# Fitting a minibinder to a bacterial peroxiredoxin

A phenylalanine sits between two serines in a loop of our target, a bacterial thioredoxin-dependent peroxiredoxin. Its ring belongs to a site that mixes oily side chains with charged ones, and facing that site is a helical minibinder of 68 residues.

The target sequence: MAIRTGDTACGFELPVRPGETVDVGAHLGTDKVVLLFFPLSFSPVCTDEFCTFRDDWSAYEDLGAKVFGICIDSPFVTAKFAEELGLPFPLLSDMNRDVAREWDVLHDDLFGMRDVAKRSAFVIDASGKVVYDSVSDDPGVQVDFDAIRAALG

The starting binder: SEVEMIARIFGASVDDFREALDRLRSEARERGLSLEEVFEVAEELAEELGDSRAAFGAFNYYVYLEEQ

A model of the two together, with the target as the first chain:
């Protein structure tokens, strides 16, 4: 069963860079959490989306949000992408696809590539309940920033 | 071709993407490089090409191909 609005979020721990992990589960039930699944580091749509989050970061910080980006790229690439954009939130490597599969956000076929993450947003409230979800089959359509902020409160 | 489509996904010129990918694959094979060492080549390519999308996009695709 896909994890969607109304469900209890499942925790996970993923690399933020080679040799270092971040435990998202430690934030569930305590903090408001936003999960941003995305297809490919360094692609233009992903770049624009994350730059928008970065540029509006005070609004997310004021809403008490902990934000995590997630894709299947290796930890070398995700760390480099976050560094080059100067992101104030971590990008996590789900190279083994375990998290994206559990949340049911994998493309079967994206331009000939198998099991790449769909562009998705999940907002999880401080009790650990998913209160907003968006899972897109179109990698060219950015998340709805207004909807995410509204779901955060 | 698939390479051309992937280059467009990264917003990279096809020529730069193909050059980067070919170099990553050839150096990895010829020198027996670890993934970390291939990533170091990608960093050199980003500087040489002046194009992070081509270099790191090619590295992304290189990793994908190695998993197949």
């Amino acid at each position: 069963m896909a994890i969607r609005t109304g469900d209890t979020a499942c925790g996970f721990e993923l690399p933020v860079r080679p040799g270092e992990t971040v435990d998202v589960g430690a934030h569930l039930g305590t903090d408001k959490v936003v999960l941003l699944f995305f297809p490919l580091s360094f692609s233009p749509v992903c770049t624009d989306e994350f730059c928008t989050f970065r540029d509006d970061w005070s609004a997310y910080e004021d809403l008490g949000a902990k934000v995590f980006g997630i894709c299947i790229d290796s930890p070398f690439v995700t760390a480099k992408f976050a560094e080059e954009l100067g992101l104030p939130f971590p990008l996590l490597s789900d190279m083994n696809r375990d998290v994206a599969r559990e949340w049911d956000v994998l493309h079967d076929d994206l331009f000939g590539m198998r099991d790449v993450a769909k562009r998705s947003a999940f907002v999880i409230d401080a009790s650990g309940k998913v209160v907003y979800d968006s899972v897109s089959d179109d990698p060219g359509v950015q998340v709805d920033f207004d909807a995410i902020r509204a779901a955060l409160g | 071709s698939e390479v051309e489509m992937i280059a467009r996904i990264f917003g990279a010129s096809v020529d730069d993407f193909r050059e980067a990918l070919d170099r990553l694959r050839s150096e990895a094979r010829e020198r027996g490089l670890s993934l970390e060492e291939v990533f170091e080549v990608a960093e050199e390519l980003a500087e040489e090409l002046g194009d992070s999308r081509a270099a790191f996009g090619a590295f992304n695709y290189y990793v994908y191909l190695e998993e197949q």

Every structure and every effect on binding here comes from computation, not from experiment. Each round mutates the current lead, the best design up to that point.

## 1. V63W

Is V63W a gain or a loss for binding? A loss, by the prediction. In the binder's fourth helix, Val63 only grazes the target's Met95, while the larger tryptophan rests against it. The binder's Asn60 also switches its hydrogen bond from the target's Ser41 backbone to Asp73. The added bulk may shift how the helix sits, and valine stays.

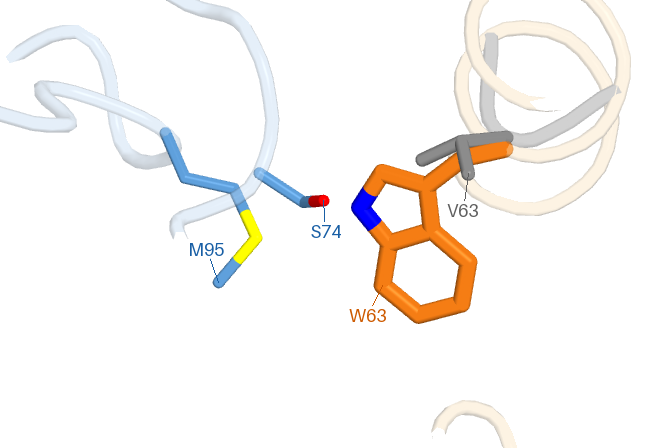
V63W beside the target's Ser74 and Met95, with the old side chain in gray, the new one in orange and target residues in blue. The close-ups each come from a single predicted structure, whose polar contacts are dashed; the description keeps to bonds found in a majority of the models.

## 2. F10I, F56I and N60H

Is binding lost with F10I, F56I and N60H? Yes, predicted binding declines sharply. In the current lead, Phe10 and Phe56 share the target's loop phenylalanine, Phe42, and Asn60 bonds to the neighboring backbone. The variant cannot be placed reliably, so its contacts are unknown. Removing two rings may hollow out the interface, but no single mutation can be blamed.

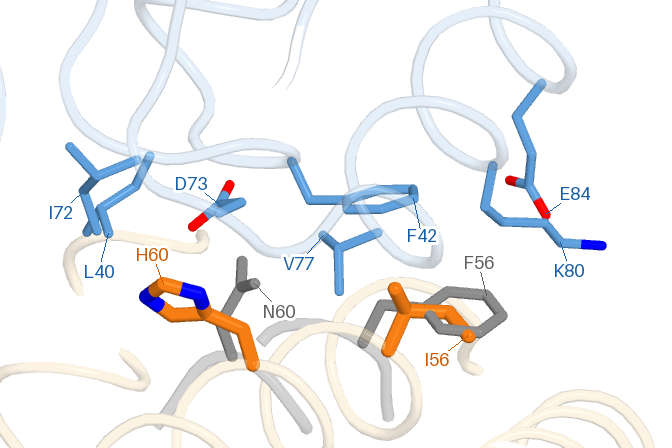
N60H and F56I, with target residues including Phe42, Asp73 and Val77.

## 3. M5L

Is M5L expected to increase affinity? No, little change is expected. In the binder's first helix, Met5 brushes the target's Phe111, and leucine makes fuller contact. Trading one oily side chain for another seems to add little here, so the starting design remains the current lead.

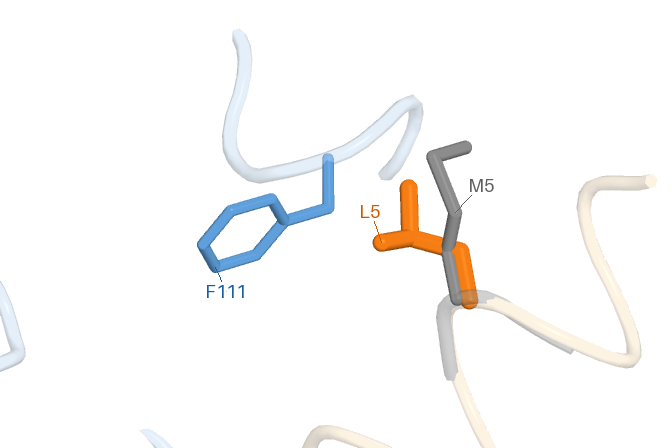
M5L next to the target's Phe111.

## 4. I6F and F56Q

Do I6F and F56Q make the binder less effective? Yes, far less effective in the model. The binder's Ile6 normally lies against the target's Met113, and Phe56 against Phe42 and Lys80. No dependable arrangement emerges for the variant. Crowding at position 6 or a polar amide replacing the ring at 56 could be responsible, and both are dropped.

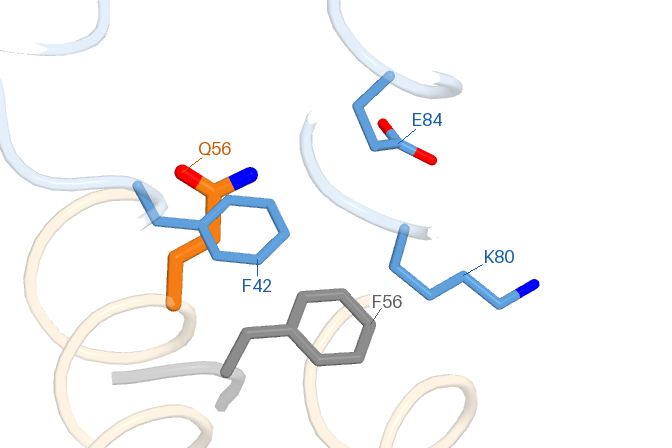
F56Q with the target's Phe42, Lys80 and Glu84.

## 5. I9F, S52P and G57A

Would I9F, S52P and G57A hurt how the binder sticks? Yes, they are predicted to hurt. Binder position 9 extends its reach from the target's Phe111 to Leu40, Ser43 and Pro139. However, proline gives up Ser52's contact with the target's Phe42 and its hydrogen bond to Glu84, while position 57 stays clear of the target. The binder's Phe39, Arg53 and Asn60 also lose contacts, so the losses may outweigh the new packing.

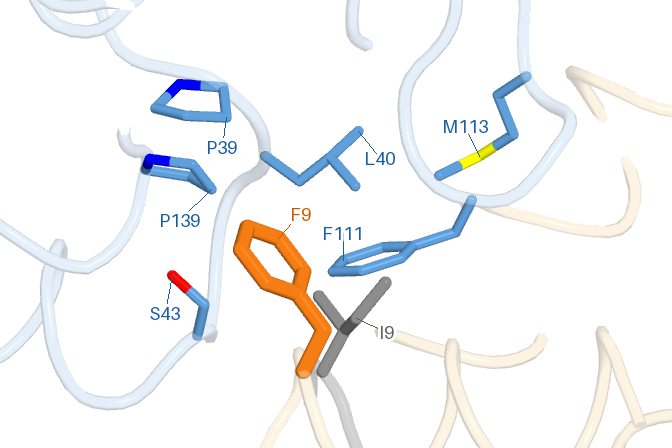
I9F among target residues including Leu40, Ser43, Phe111 and Pro139.

## 6. I9E and R53N

What is the verdict on I9E with R53N: tighter, looser or the same? Looser, as modelled. Glutamate keeps Ile9's contact with the target's Phe111, but a charge is probably a poor partner for that ring. Asparagine loses Arg53's hold on the target's Pro44 and only skims Phe42. The starting design stays.

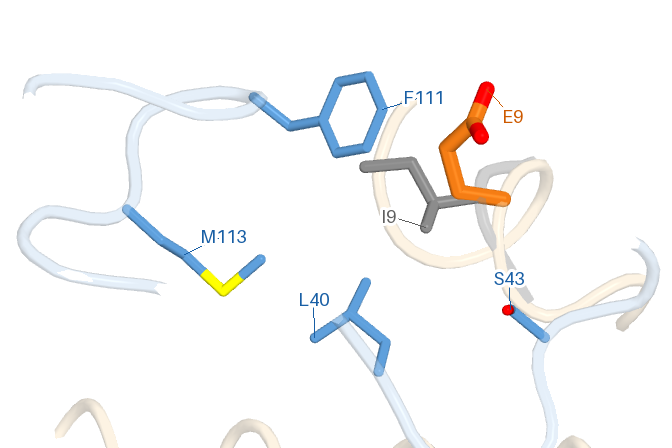
I9E near the target's Leu40, Ser43, Phe111 and Met113.

## 7. E2Q and I6M

Are E2Q and I6M a gain or a loss? Seemingly a gain, by the computation. In the binder's first helix, Glu2 hardly reaches the target's Phe111, whereas Gln2 hydrogen-bonds to its backbone. An amide can donate a hydrogen bond, which a carboxylate cannot. Flexible Met6 keeps Ile6's contact with the target's Met113. Either mutation could be helping, and both enter the current lead.

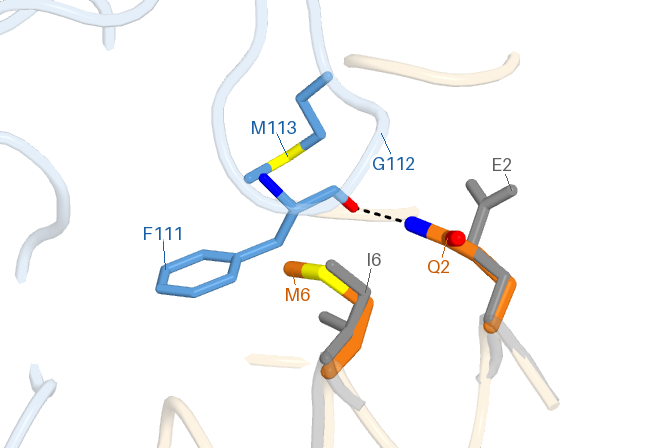
I6M and E2Q along the target's Phe111, Gly112 and Met113.

## 8. F39M

Is binding lost with F39M? Yes, computed binding declines. From the binder's third helix, Phe39 spans the target's Phe76, Val77 and Lys80. Methionine retains only Lys80, and the binder's Ser52 also lets go of the target's Phe42 and Glu84. A broad ring appears to cover this target helix better than a slender chain, so Phe39 stays.

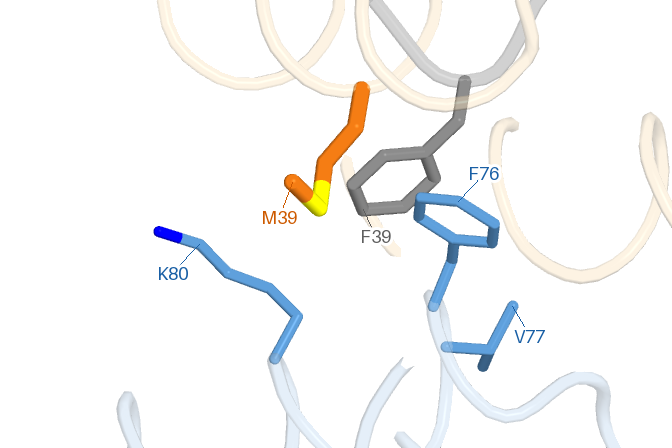
F39M facing the target's Phe76, Val77 and Lys80.

## 9. L35A and N60R

Are L35A and N60R expected to raise affinity? No, a large decrease is expected. Alanine loses Leu35's contact with the target's Phe76. Where Asn60 touches the target's Asp73 and Val77, arginine forms a salt bridge with Asp73 and meets Leu40. The binder's Tyr64 also loses its bond to the target's Arg114 backbone. The new charge pair apparently cannot repay these losses, and neither mutation is kept.

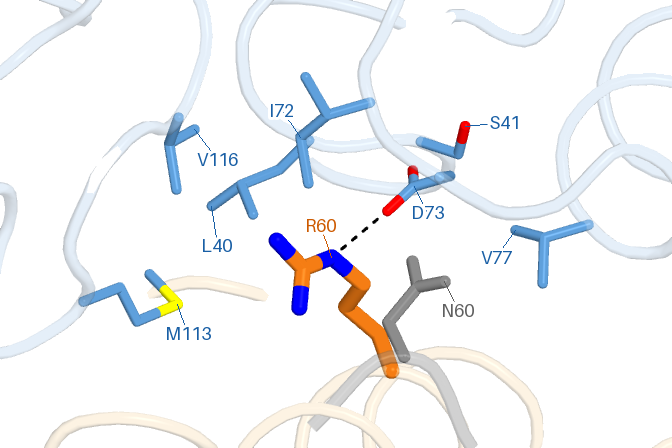
N60R amid target residues including Leu40, Asp73 and Val77.

## 10. Q2E, M5Y and S52P

Do Q2E, M5Y and S52P render the binder less effective? Yes, it is predicted to be much less effective. In the current lead, Gln2 and Met5 engage the target's Phe111, and Ser52 meets Phe42 and Glu84. The variant's placement is too uncertain to read. Losing hydrogen bond donors at binder positions 2 and 52 is a plausible cause, though the bulkier Tyr5 may contribute.

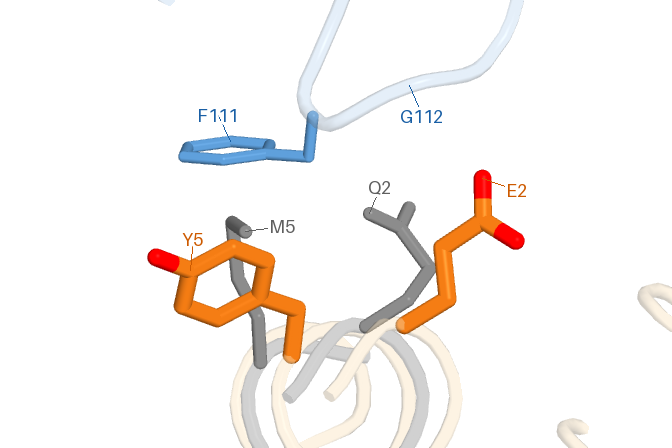
Q2E and M5Y beside the target's Phe111 and Gly112.

## 11. M5H, I9Y and F56V

Would M5H, I9Y and F56V hurt binding? Yes, they are predicted to hurt badly. Histidine largely loses Met5's contact with the target's Phe111, while Tyr9 keeps that ring and adds Leu40 and Ser43. The binder's Val56 still meets the target's Phe42 but trades Lys80 for Val77. The contacts alone do not explain so large a drop, though it echoes the earlier rounds that replace Phe56.

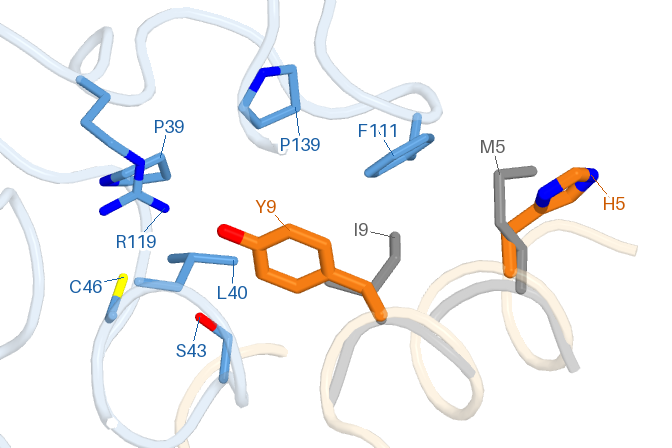
I9Y and M5H, with target residues including Leu40, Ser43 and Phe111.

## 12. V38A, E43L and S52K

Tighter, looser or the same with V38A, E43L and S52K? Tighter, says the prediction. Lysine replaces Ser52's hydrogen bond to the target's Glu84 with a salt bridge, though it leaves Phe42. Leucine gives up Glu43's salt bridge with the target's Lys80. Binder position 38 makes no lasting contact either way, but nearby Leu35 now also reaches the target's Ser74 and Met95. The new charge pair and wider packing may both help, and all three mutations join the current lead.

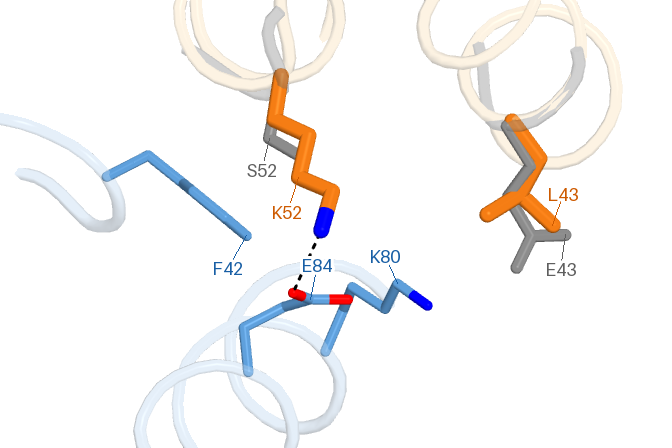
S52K and E43L with the target's Phe42, Lys80 and Glu84.

## 13. R53K

Is R53K a gain or a loss? A predicted loss. The binder's Arg53 lies against the target's Pro44, while lysine leaves it and merely grazes Phe42. Both carry a positive charge, so arginine's longer reach and flat tip are probably what count. Arg53 stays.

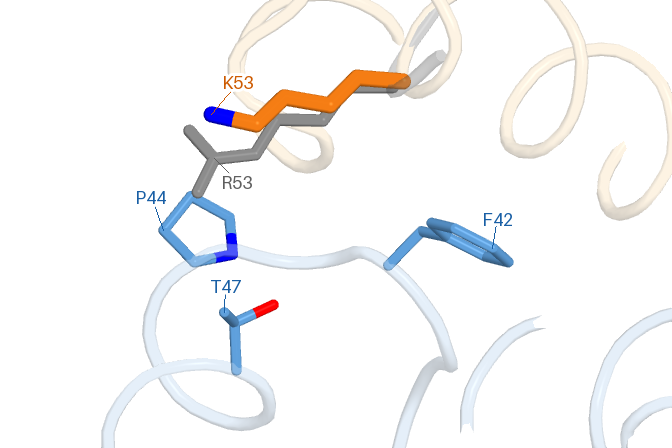
R53K near the target's Phe42, Pro44 and Thr47.

## 14. I9V, K52V and Y64Q

Is binding lost with I9V, K52V and Y64Q? Yes, modelled binding falls steeply. The binder's Val9 still meets the target's Phe111, but Val52 cannot form the salt bridge to Glu84. Glutamine keeps Tyr64's contact with the target's Met113 and bonds to Arg97 instead of the Arg114 backbone. The binder's Glu67 meanwhile loses its own salt bridge with Arg97. The broken charge pairs are likely contributors, and the current lead stands.

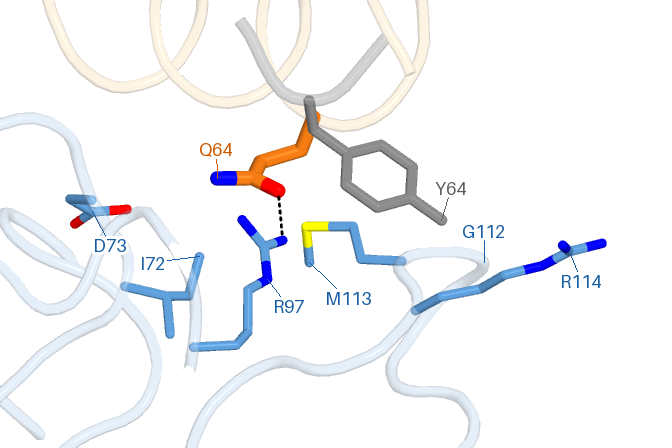
Y64Q among target residues including Arg97, Met113 and Arg114.

## 15. F10Y

Is F10Y expected to increase affinity? Yes, an increase is expected. In the binder's first helix, tyrosine covers the target's Leu40 and Ser43 just as phenylalanine does, and its hydroxyl may suit this partly polar loop. The binder's Asn60 gains a hydrogen bond to the target's Asp73, but that bond also appears in rounds 1 and 6, so the contacts leave the reason open. Tyr10 enters the current lead.

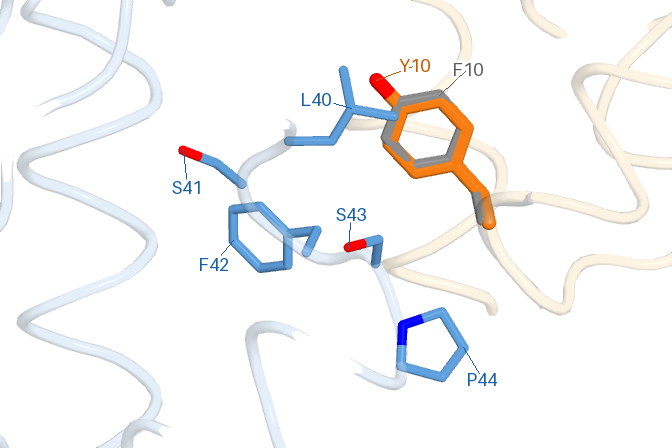
F10Y against the target's stretch from Leu40 to Pro44.

## 16. Y10S

Does Y10S make the binder less effective? Yes, far less, by the prediction. Serine loses Tyr10's contact with the target's Leu40 and only brushes Phe42, Ser43 and Pro44. The binder's Phe56 and Asn60 also lose their respective links to the target's Val77 and Asp73. A hydroxyl without the ring seems insufficient, so tyrosine stays.

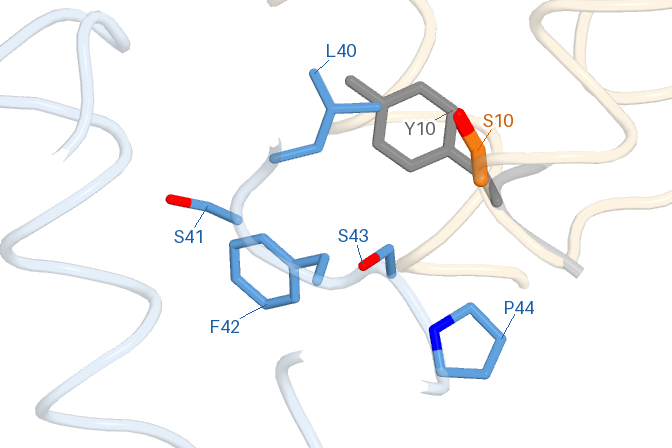
Y10S with the target's Leu40, Ser41, Phe42, Ser43 and Pro44.

## 17. Y10L and G11V

Would Y10L and G11V hurt how the binder sticks? Yes, a large loss is predicted. Leucine keeps Tyr10's contacts with the target's Leu40 and Ser43, and valine presses on Pro44, which Gly11 hardly reaches. Yet the binder's Gln2, Leu35 and Phe56 all lose contacts. Glycine allows backbone angles that valine resists, so this binder loop may be strained, or the missing ring may matter. Neither mutation is kept.

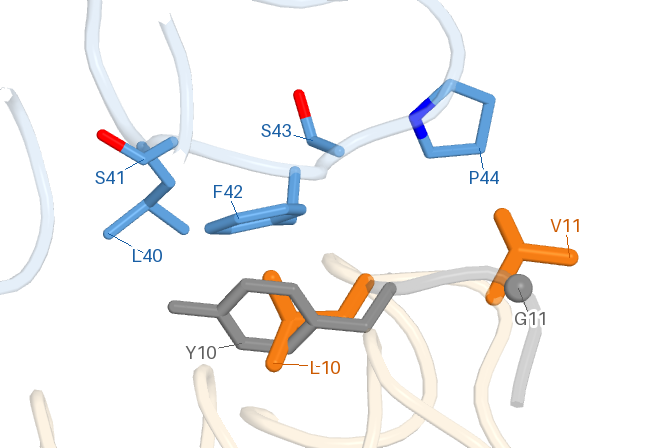
Y10L and G11V beside the target's Leu40 through Pro44.

## What this target wants

The best design is the one from round 15. It carries E2Q, I6M, F10Y, V38A, E43L and S52K, and is predicted to bind far better than the start, with a confidently modelled interface.

Its sequence: SQVEMMARIYGASVDDFREALDRLRSEARERGLSLEEAFEVALELAEELGDKRAAFGAFNYYVYLEEQ

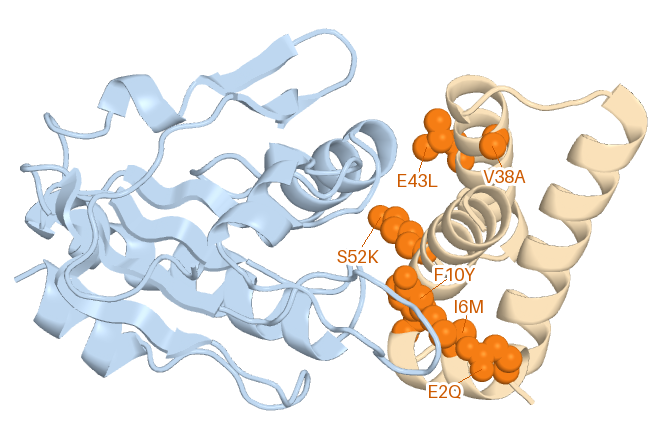
The final complex, with the target in pale blue, the binder in pale orange and side chains that differ from the start as orange spheres.

The predictions favor an aromatic center on the binder: Tyr10 over the target's Leu40 and Ser43, Phe39 across Phe76, Val77 and Lys80, and Phe56 against Phe42. Oily binder side chains extend it, with Leu35 on the target's Phe76 and positions 5, 6 and 9 along Phe111 and Met113.

Around that center, they favor well-matched polar groups. The binder's Gln2 and Tyr64 bond to the target's backbone, and Asn60 to its Asp73. The binder's Lys52 and Glu67 pair with the target's Glu84 and Arg97, while Arg53 covers the target's Pro44.

The clearest things to avoid, each isolated by a single mutation, are removing the ring at binder position 10 or 39, swapping Arg53 for lysine and putting tryptophan at 63. Replacing Phe56 or placing proline at 52 also fares poorly, though both are tried only alongside other mutations. Overall, the predictions favor additions that leave the central packing intact.